Student: The target is a phage tail tube protein, TTP: MRDLHNNIHPKRVISPVSVSDNTAQVGQIIDRQGYESLEYIIATGSLADADVTFTVLLEESDDSGMSPASAVDDADLLGTEALAGFQYDDDNKTRKLGYKGNKRYTRLTITPVGNTSAALLCAVAVLGDPANAPTDNPPE

The starting design is an antibody Fv: VH: QVQLQESGPGLVKPSETLSLTCTVSGFSLSRAPVHWVRQAPGKGLEWLGVIKDKGITFYNTPFTSRLTISVDTSKNQFSLKLSSVTAADTAVYYCARGLSGSLDHWGQGTLVTVSS VL: EIVLTQSPDFQSVTPKEKVTITCRASQSAFYLMHWYQQKPDQSPKLLIKHASTLASGIPSRFSGSGSGTDFTLTINSLEAEDAATYYCQQLDYNSLTFGQGTKLEIK

Backbone model:
Amino acid sequence: MRDLHNNIHPKRVISPVSVSDNTAQVGQIIDRQGYESLEYIIATGSLADADVTFTVLLEESDDSGMSPASAVDDADLLGTEALAGFQYDDDNKTRKLGYKGNKRYTRLTITPVGNTSAALLCAVAVLGDPANAPTDNPPE
Amino acid sequence: QVQLQESGPGLVKPSETLSLTCTVSGFSLSRAPVHWVRQAPGKGLEWLGVIKDKGITFYNTPFTSRLTISVDTSKNQFSLKLSSVTAADTAVYYCARGLSGSLDHWGQGTLVTVSS
Amino acid sequence: EIVLTQSPDFQSVTPKEKVTITCRASQSAFYLMHWYQQKPDQSPKLLIKHASTLASGIPSRFSGSGSGTDFTLTINSLEAEDAATYYCQQLDYNSLTFGQGTKLEIK
């Protein structure tokens, strides 16, 4: 029986943070080497500003520093960046966005628009289909 | 059940201050961003500004020296004051609730004419 | 500041036909474009938020699409009650702007 525990490697993308302005939250660069699948997971806490919307952008590159980086083409996403976004009434919820492109490095950015009050969020990346299982525990 | 209603004098003399009130119900005043938008006769919509949670305001650049937006939560009222008016300030004035970057509920509007 | 330019300014259309209105932003608005309908002597009414999500109570003949700088409002099978002026709108940081409007009339 194939279990999830030994076949995923979660990585921190955006540490739990309170964002009270429109500063973009840039995730750590994810190296996909050794894994055939990648899914981003976002979790929200309280989102206090009724005007706020959070946009999501996924970028890709073969350069380890993401310089240069390109936005991931829609055809290389599982889901959409719009559906991964969230707004003022999405307190205590999750979002997901998958990657099926062929670049080694990816980076997720969550950008508030219209925000003037505390917004609680975090993100992790789940690397799957590992070349070598079981995956490490703890992962980091 | 969300309702907004503008009120105030329909006629204002040039160089004086235009003063309007937006009376609201059906949502929490302390959390609701309220925007002011105007429309000159036969023209498009023009955003004036917003008052947000905790009284923070943002004004459209042309109006920063003349515009004041405020809230009185004890009266369920938002106020707009526009100083030093001219005939160019003749318009229908709307208040509207902001939600996720859009304006989902609007008042009926009130026409203000600037004339001697 | 993002300038929104709508096209066309005016269109005379036949009932039951498909109508397309465009809105071009001077800078990327991502998917954060909203559409309003305003009938004569009435307040604007929200039709579509976030490019493609219908507002509450809006008929399914209305739809929206686009992202980045190019956005489209579509009315599939136009009805006589759809004669109105249509506006696009975006919020950038804490500053809100409208397109110049598109007036639809029914033949």

How does it sit on the target?

Tutor: It has no reliably predicted binding position. Every structure and binding effect here is computed rather than measured. HC and LC mark the antibody's heavy and light chains, each numbered sequentially.

Student: What does LC Y31M do in CDR-L1?

Tutor: Predicted affinity falls. A flexible thioether replaces an aromatic ring, but neither design is placed well enough for contacts to explain why.

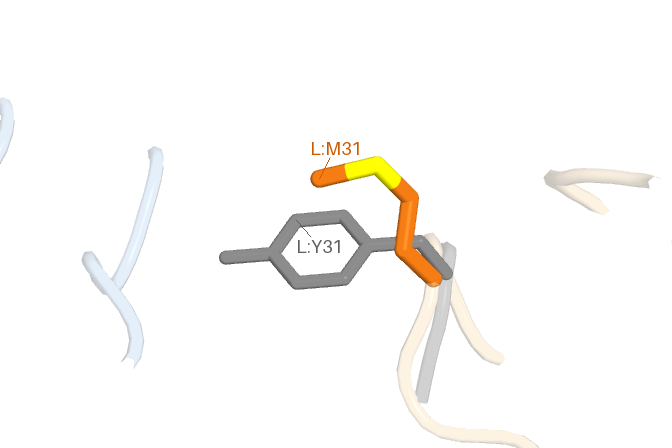
LC Y31M, with the old binder overlaid on the new pose: old side chain gray, new orange, and target residues, blue elsewhere, too distant to draw. In every panel, a dashed line is a polar contact in that particular model; only those that persist from model to model count as bonds in the text.

Student: And HC S100Y, in CDR-H3?

Tutor: Predicted binding is reduced. Tyrosine is much bulkier than serine, though with the placement still uncertain, the cause is unclear.

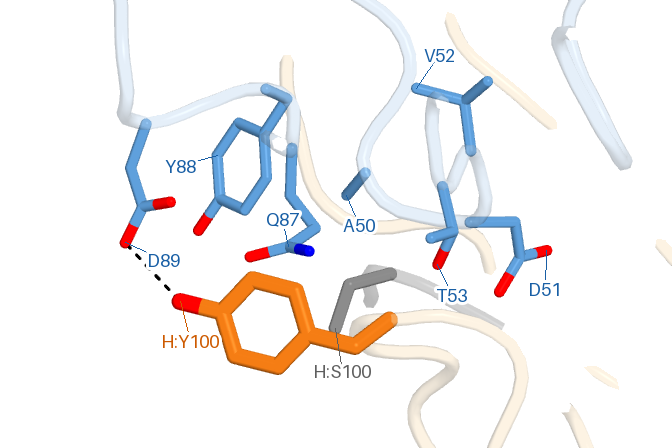
HC S100Y near target Ala50, Asp51, Gln87 and Tyr88.

Student: What about LC F30S together with LC N94L?

Tutor: The pair lowers predicted affinity. CDR-L1 loses an aromatic ring and CDR-L3 a polar amide, with no dependable contacts to interpret. The starting design remains the current lead.

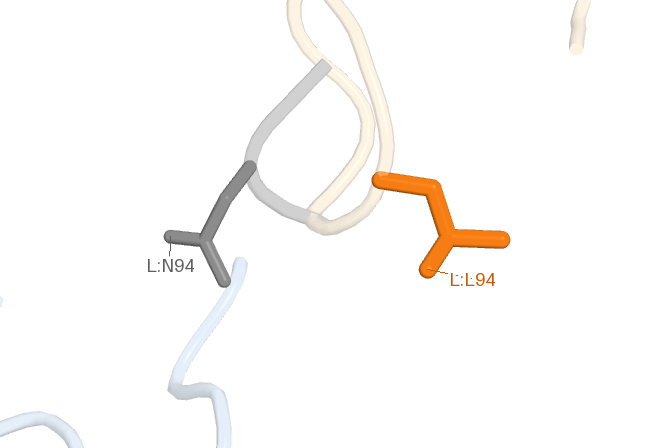
LC N94L, with the old binder overlaid on the new pose and no target residue close enough to draw.

Student: How does LC Y93G fare?

Tutor: Predicted affinity rises sharply, making this design the current lead. The antibody now has a defined position, in which LC Gly93 in CDR-L3 forms a backbone-to-backbone hydrogen bond with target Gly114. Glycine has no side chain and permits unusual backbone angles, which probably lets the two loops approach closely.

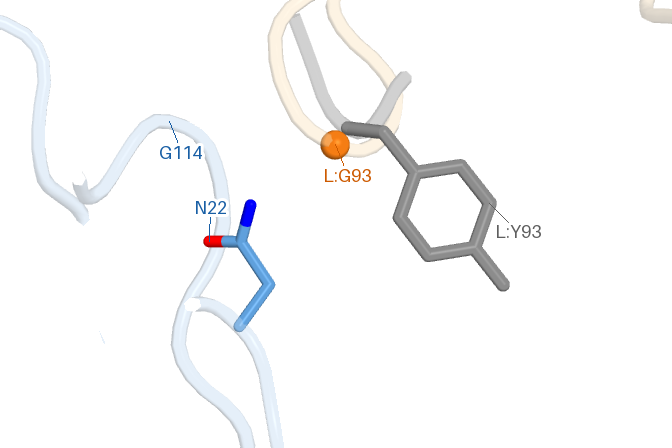
LC Y93G beside target Asn22 and Gly114.

Student: What happens on adding HC H35N and LC Y31I?

Tutor: Predicted binding is improved, and both mutations join the current lead. In CDR-H1, HC His35 hydrogen-bonds to target Asp51, whereas asparagine makes no lasting contact. LC Tyr31 lies against target Thr55 and Ala82, whereas isoleucine only grazes Ala82. Neighboring LC Phe30 now settles against that helical alanine. This new packing may help, but neither mutation can be credited separately.

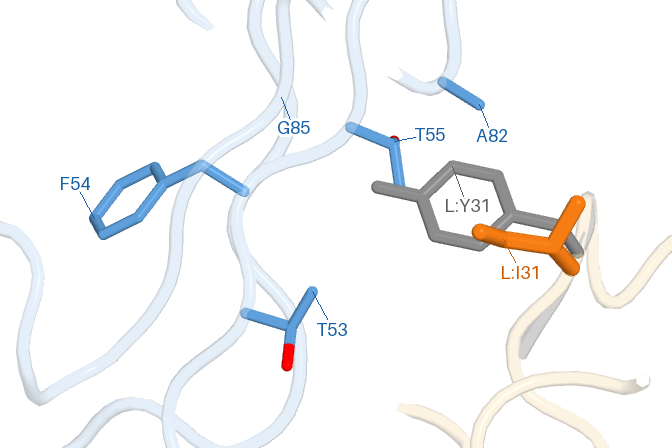
LC Y31I near target Thr53, Thr55 and Ala82.

Student: And HC K52T with LC H50S?

Tutor: Predicted affinity falls steeply. In the current lead, HC Lys52 in CDR-H2 forms salt bridges with target Asp49 and Asp51, rests against Thr116 and hydrogen-bonds to the Gly114 backbone. LC His50 in CDR-L2 only brushes target Thr53 and Gln87. The mutant cannot be placed reliably. Losing the positive charge beside an acidic loop seems the likelier cause, although the pair doesn't isolate it.

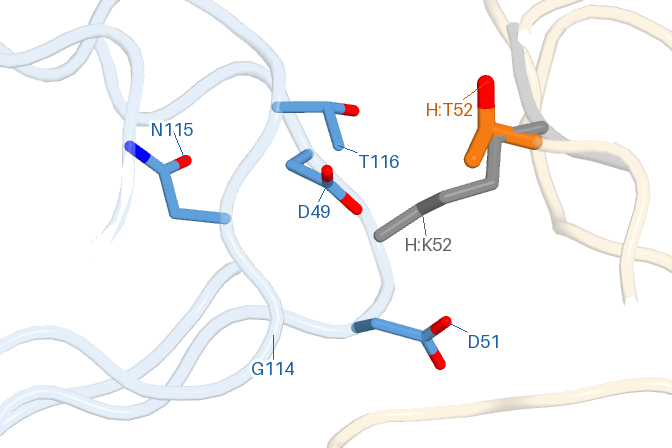
HC K52T overlaid on the earlier pose, near target Asp49, Asp51, Gly114 and Thr116.

Student: What does HC G101R do?

Tutor: It greatly reduces predicted binding. HC Gly101 in CDR-H3 makes a backbone-to-backbone hydrogen bond with target Asp51. Arginine still hydrogen-bonds to that residue and adds a salt bridge, but HC Leu99 loses its backbone bond to it. LC Phe30 and LC Leu91 also lose their packing against target Ala82 and Gly114, respectively. Accommodating the long side chain appears to cost more than its charge earns.

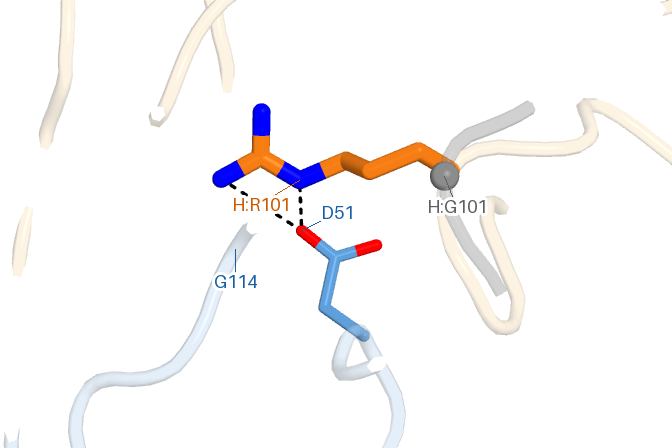
HC G101R beside target Asp51 and Gly114.

Student: How about LC I31Y with LC L91S?

Tutor: There is a large fall in predicted affinity, and no clear binding position remains. LC Ile31 has only a glancing contact, but LC Leu91 in CDR-L3 covers target Val113 and Gly114. Since an earlier design docks with LC Tyr31, suspicion falls mainly on serine, which is small and polar for that nonpolar patch.

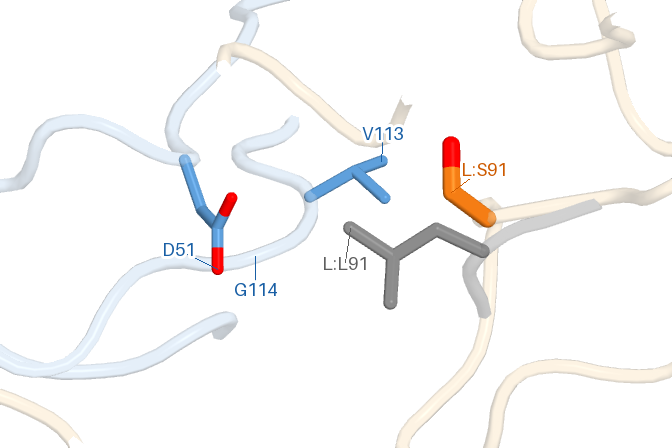
LC L91S overlaid on the earlier pose, near target Asp51, Val113 and Gly114.

Student: And LC G93H?

Tutor: Predicted binding is much reduced. The glycine's backbone bond to target Gly114 gives way to an uncertain placement. Histidine and tyrosine both fare poorly here, suggesting that this close approach leaves no room for a ring.

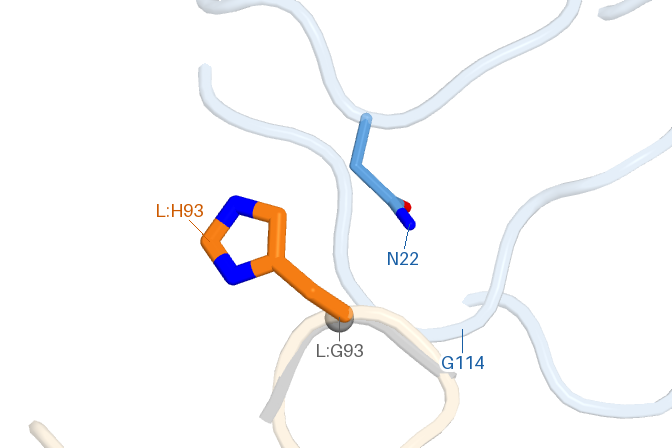
LC G93H overlaid on the earlier pose, beside target Asn22 and Gly114.

Student: What comes of HC K52Y alone?

Tutor: Predicted affinity falls sharply, and the design has no settled position. Tyrosine can pack and hydrogen-bond, but cannot replace lysine's salt bridges to the target aspartates. Together with the threonine design, this points to a need for positive charge here.

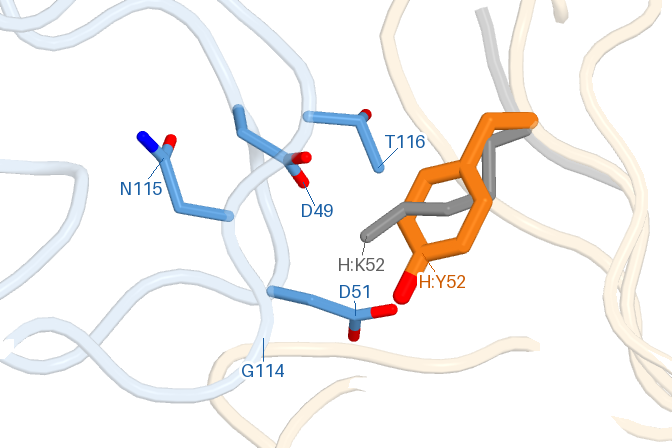
HC K52Y overlaid on the earlier pose, near target Asp49, Asp51 and Thr116.

Student: What about HC S100I with LC L32H?

Tutor: Together they strongly reduce predicted binding. HC Ser100 hydrogen-bonds to target Gln87 and the Ala50 backbone while lying against Tyr88. Isoleucine keeps the Tyr88 contact but trades those bonds for one to Asp51. LC Leu32 spans target strand residues Thr53, Thr55 and Val113, while histidine reaches only the threonines. New contacts form along target Asn115 to Ser117, but HC Lys52 loses its Asp51 salt bridge and HC Leu99 its hold on Asp51 and Tyr88. The gains apparently cannot offset those losses.

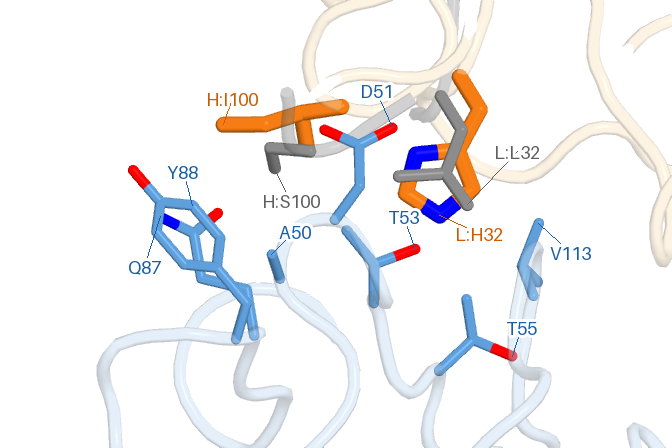
HC S100I and LC L32H among target Ala50, Thr53, Thr55, Gln87, Tyr88 and Val113.

Student: And LC L32N with LC L91F?

Tutor: Predicted affinity falls a long way, leaving no trustworthy placement. Both leucines contact target Val113 in the current lead. Making one polar and the other bulkier plausibly spoils that shared hydrophobic fit, though either mutation could dominate.

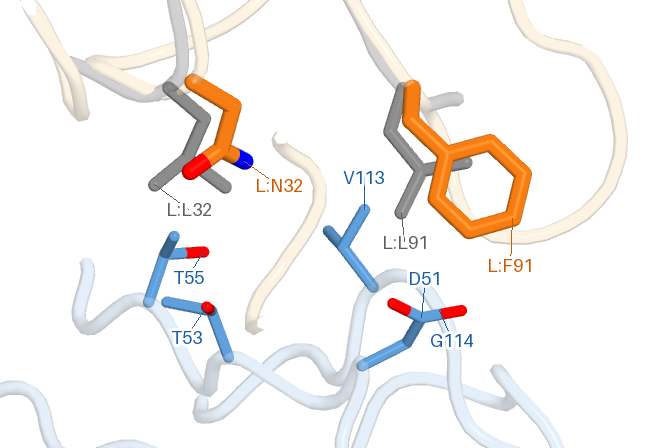
LC L32N and LC L91F overlaid on the earlier pose, near target Thr53, Thr55, Val113 and Gly114.

Student: How does LC N94L behave by itself?

Tutor: Predicted binding is greatly reduced. LC Asn94 hydrogen-bonds to target Asn22 and nestles against Gly114, while the leucine design has no dependable position. Leucine is similar in size but lacks the amide, so polarity probably matters beside these loops.

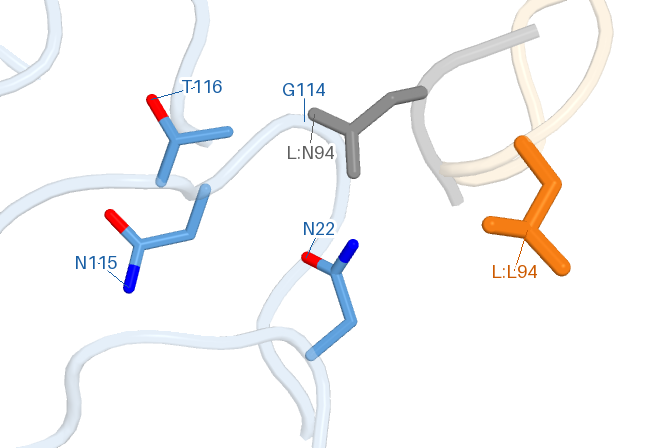
LC N94L overlaid on the earlier pose, near target Asn22, Gly114 and Asn115.

Student: What does HC G101S give?

Tutor: A fall in predicted affinity. Serine keeps the backbone bond to target Asp51, while LC Leu91 loses contact with target Gly114. That loss alone may not explain the result, but serine and arginine both trail glycine, suggesting this position is best without a side chain.

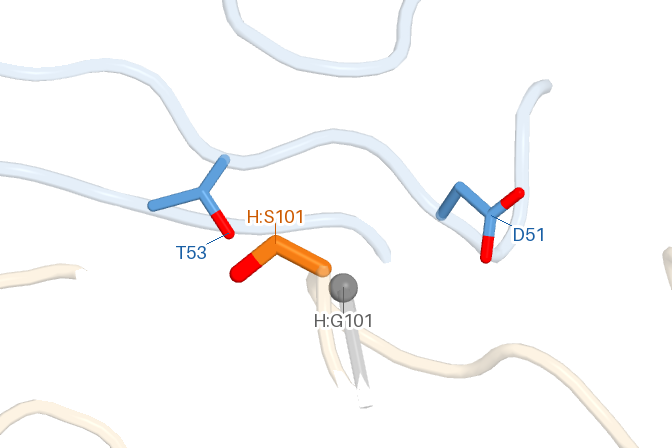
HC G101S beside target Asp51 and Thr53.

Student: And LC L91M with LC S95G?

Tutor: Predicted binding is sharply reduced, and the placement becomes uncertain. Methionine may fit target Val113 and Gly114 less snugly than branched leucine. LC Ser95 has no persistent target contact, but glycine there could loosen CDR-L3. The two effects can't be separated.

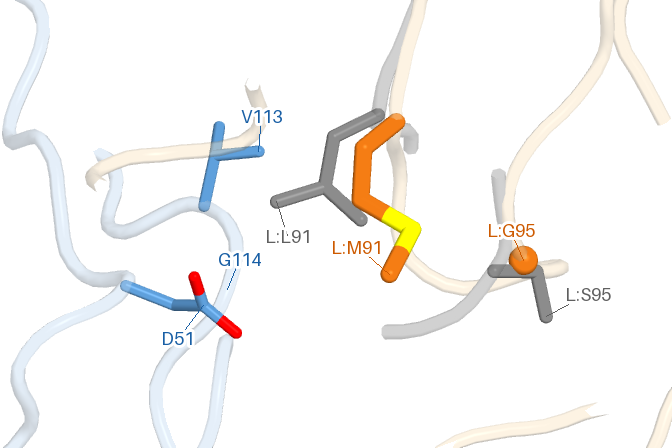
LC L91M and LC S95G overlaid on the earlier pose, near target Asp51, Val113 and Gly114.

Student: What about HC P33V, in CDR-H1?

Tutor: Predicted affinity rises, and this becomes the current lead. Valine rests against target Asp51 just as proline does, so the differences lie nearby. HC Arg31 gains hydrogen bonds to the backbones of target Leu47 and Tyr88. HC Lys52 gains packing against target Asp49 but gives up its Asp51 salt bridge, and LC Leu91 loses target Gly114. Removing proline's backbone constraint may let CDR-H1 settle more favorably.

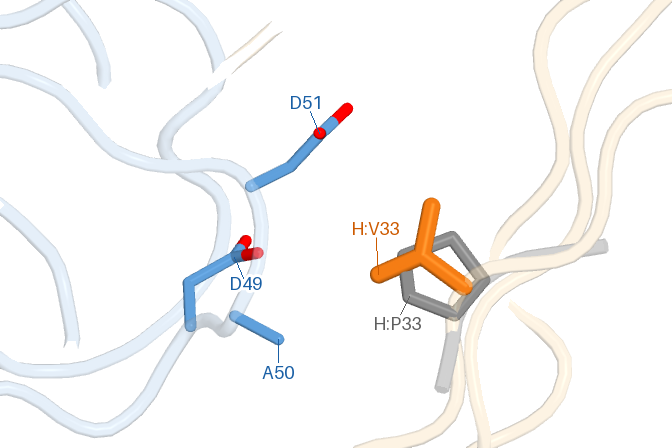
HC P33V beside target Asp49, Ala50 and Asp51.

Student: How do HC S102K and LC L91Y fare?

Tutor: Predicted affinity falls heavily. At HC position 102, a faint contact with target Asp51 becomes a faint one with Gln87. LC Tyr91 merely skims target Asp51, Val113 and Gly114, where leucine sits firmly against Val113. HC Leu99 and HC Gly101 lose backbone hydrogen bonds to target Asp51, and HC Lys52 its packing against Asp49. The added bulk may push CDR-H3 off that loop.

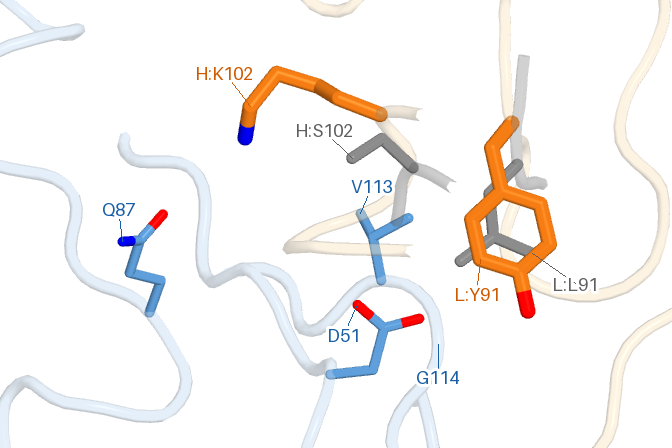
LC L91Y and HC S102K near target Asp51, Gln87, Val113 and Gly114.

Student: Which design ranks best overall?

Tutor: The one carrying HC P33V, HC H35N, LC Y31I and LC Y93G. Its predicted binding is greatly improved over the start, and its interface is modelled with confidence. Its sequence is: VH: QVQLQESGPGLVKPSETLSLTCTVSGFSLSRAVVNWVRQAPGKGLEWLGVIKDKGITFYNTPFTSRLTISVDTSKNQFSLKLSSVTAADTAVYYCARGLSGSLDHWGQGTLVTVSS VL: EIVLTQSPDFQSVTPKEKVTITCRASQSAFILMHWYQQKPDQSPKLLIKHASTLASGIPSRFSGSGSGTDFTLTINSLEAEDAATYYCQQLDGNSLTFGQGTKLEIK

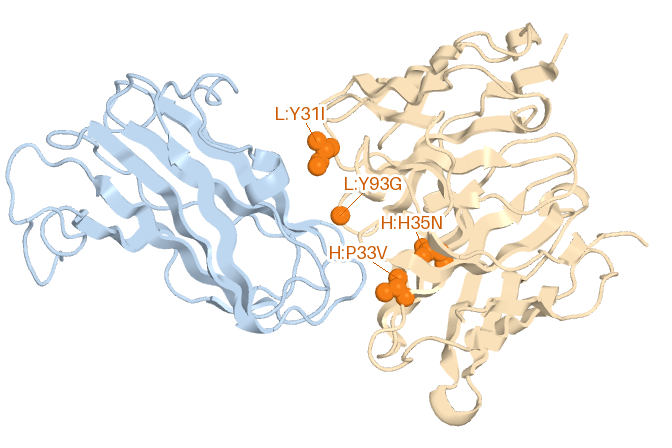
The final complex, with the target pale blue, the binder pale orange and side chains that differ from the start as orange spheres.

Student: So what does this target want from a binder?

Tutor: The predictions favor close backbone contact with two target loops. Around target Asp49 to Asp51, that means HC Leu99, Ser100 and Gly101 supplying backbone hydrogen bonds, with the first two also leaning on target Tyr88. Positively charged HC Lys52 pairs with target Asp49, compact HC Val33 meets Asp51, and HC Arg31 bonds to nearby target backbone. At target Gly114, they favor LC Gly93, with polar LC Asn94 retained beside it.

Hydrophobic side chains complete the modelled interface: LC Leu32 and Leu91 over target Val113, LC Phe30 against target Thr55, Glu81 and Ala82, and HC Ile56 and Phe58 against target Thr116.

The predictions disfavor adding side chains at LC Gly93 or HC Gly101, even for an extra salt bridge, and removing the charge of HC Lys52. Every design that replaces LC Leu32 or Leu91 also ranks far lower, although each carries a second mutation.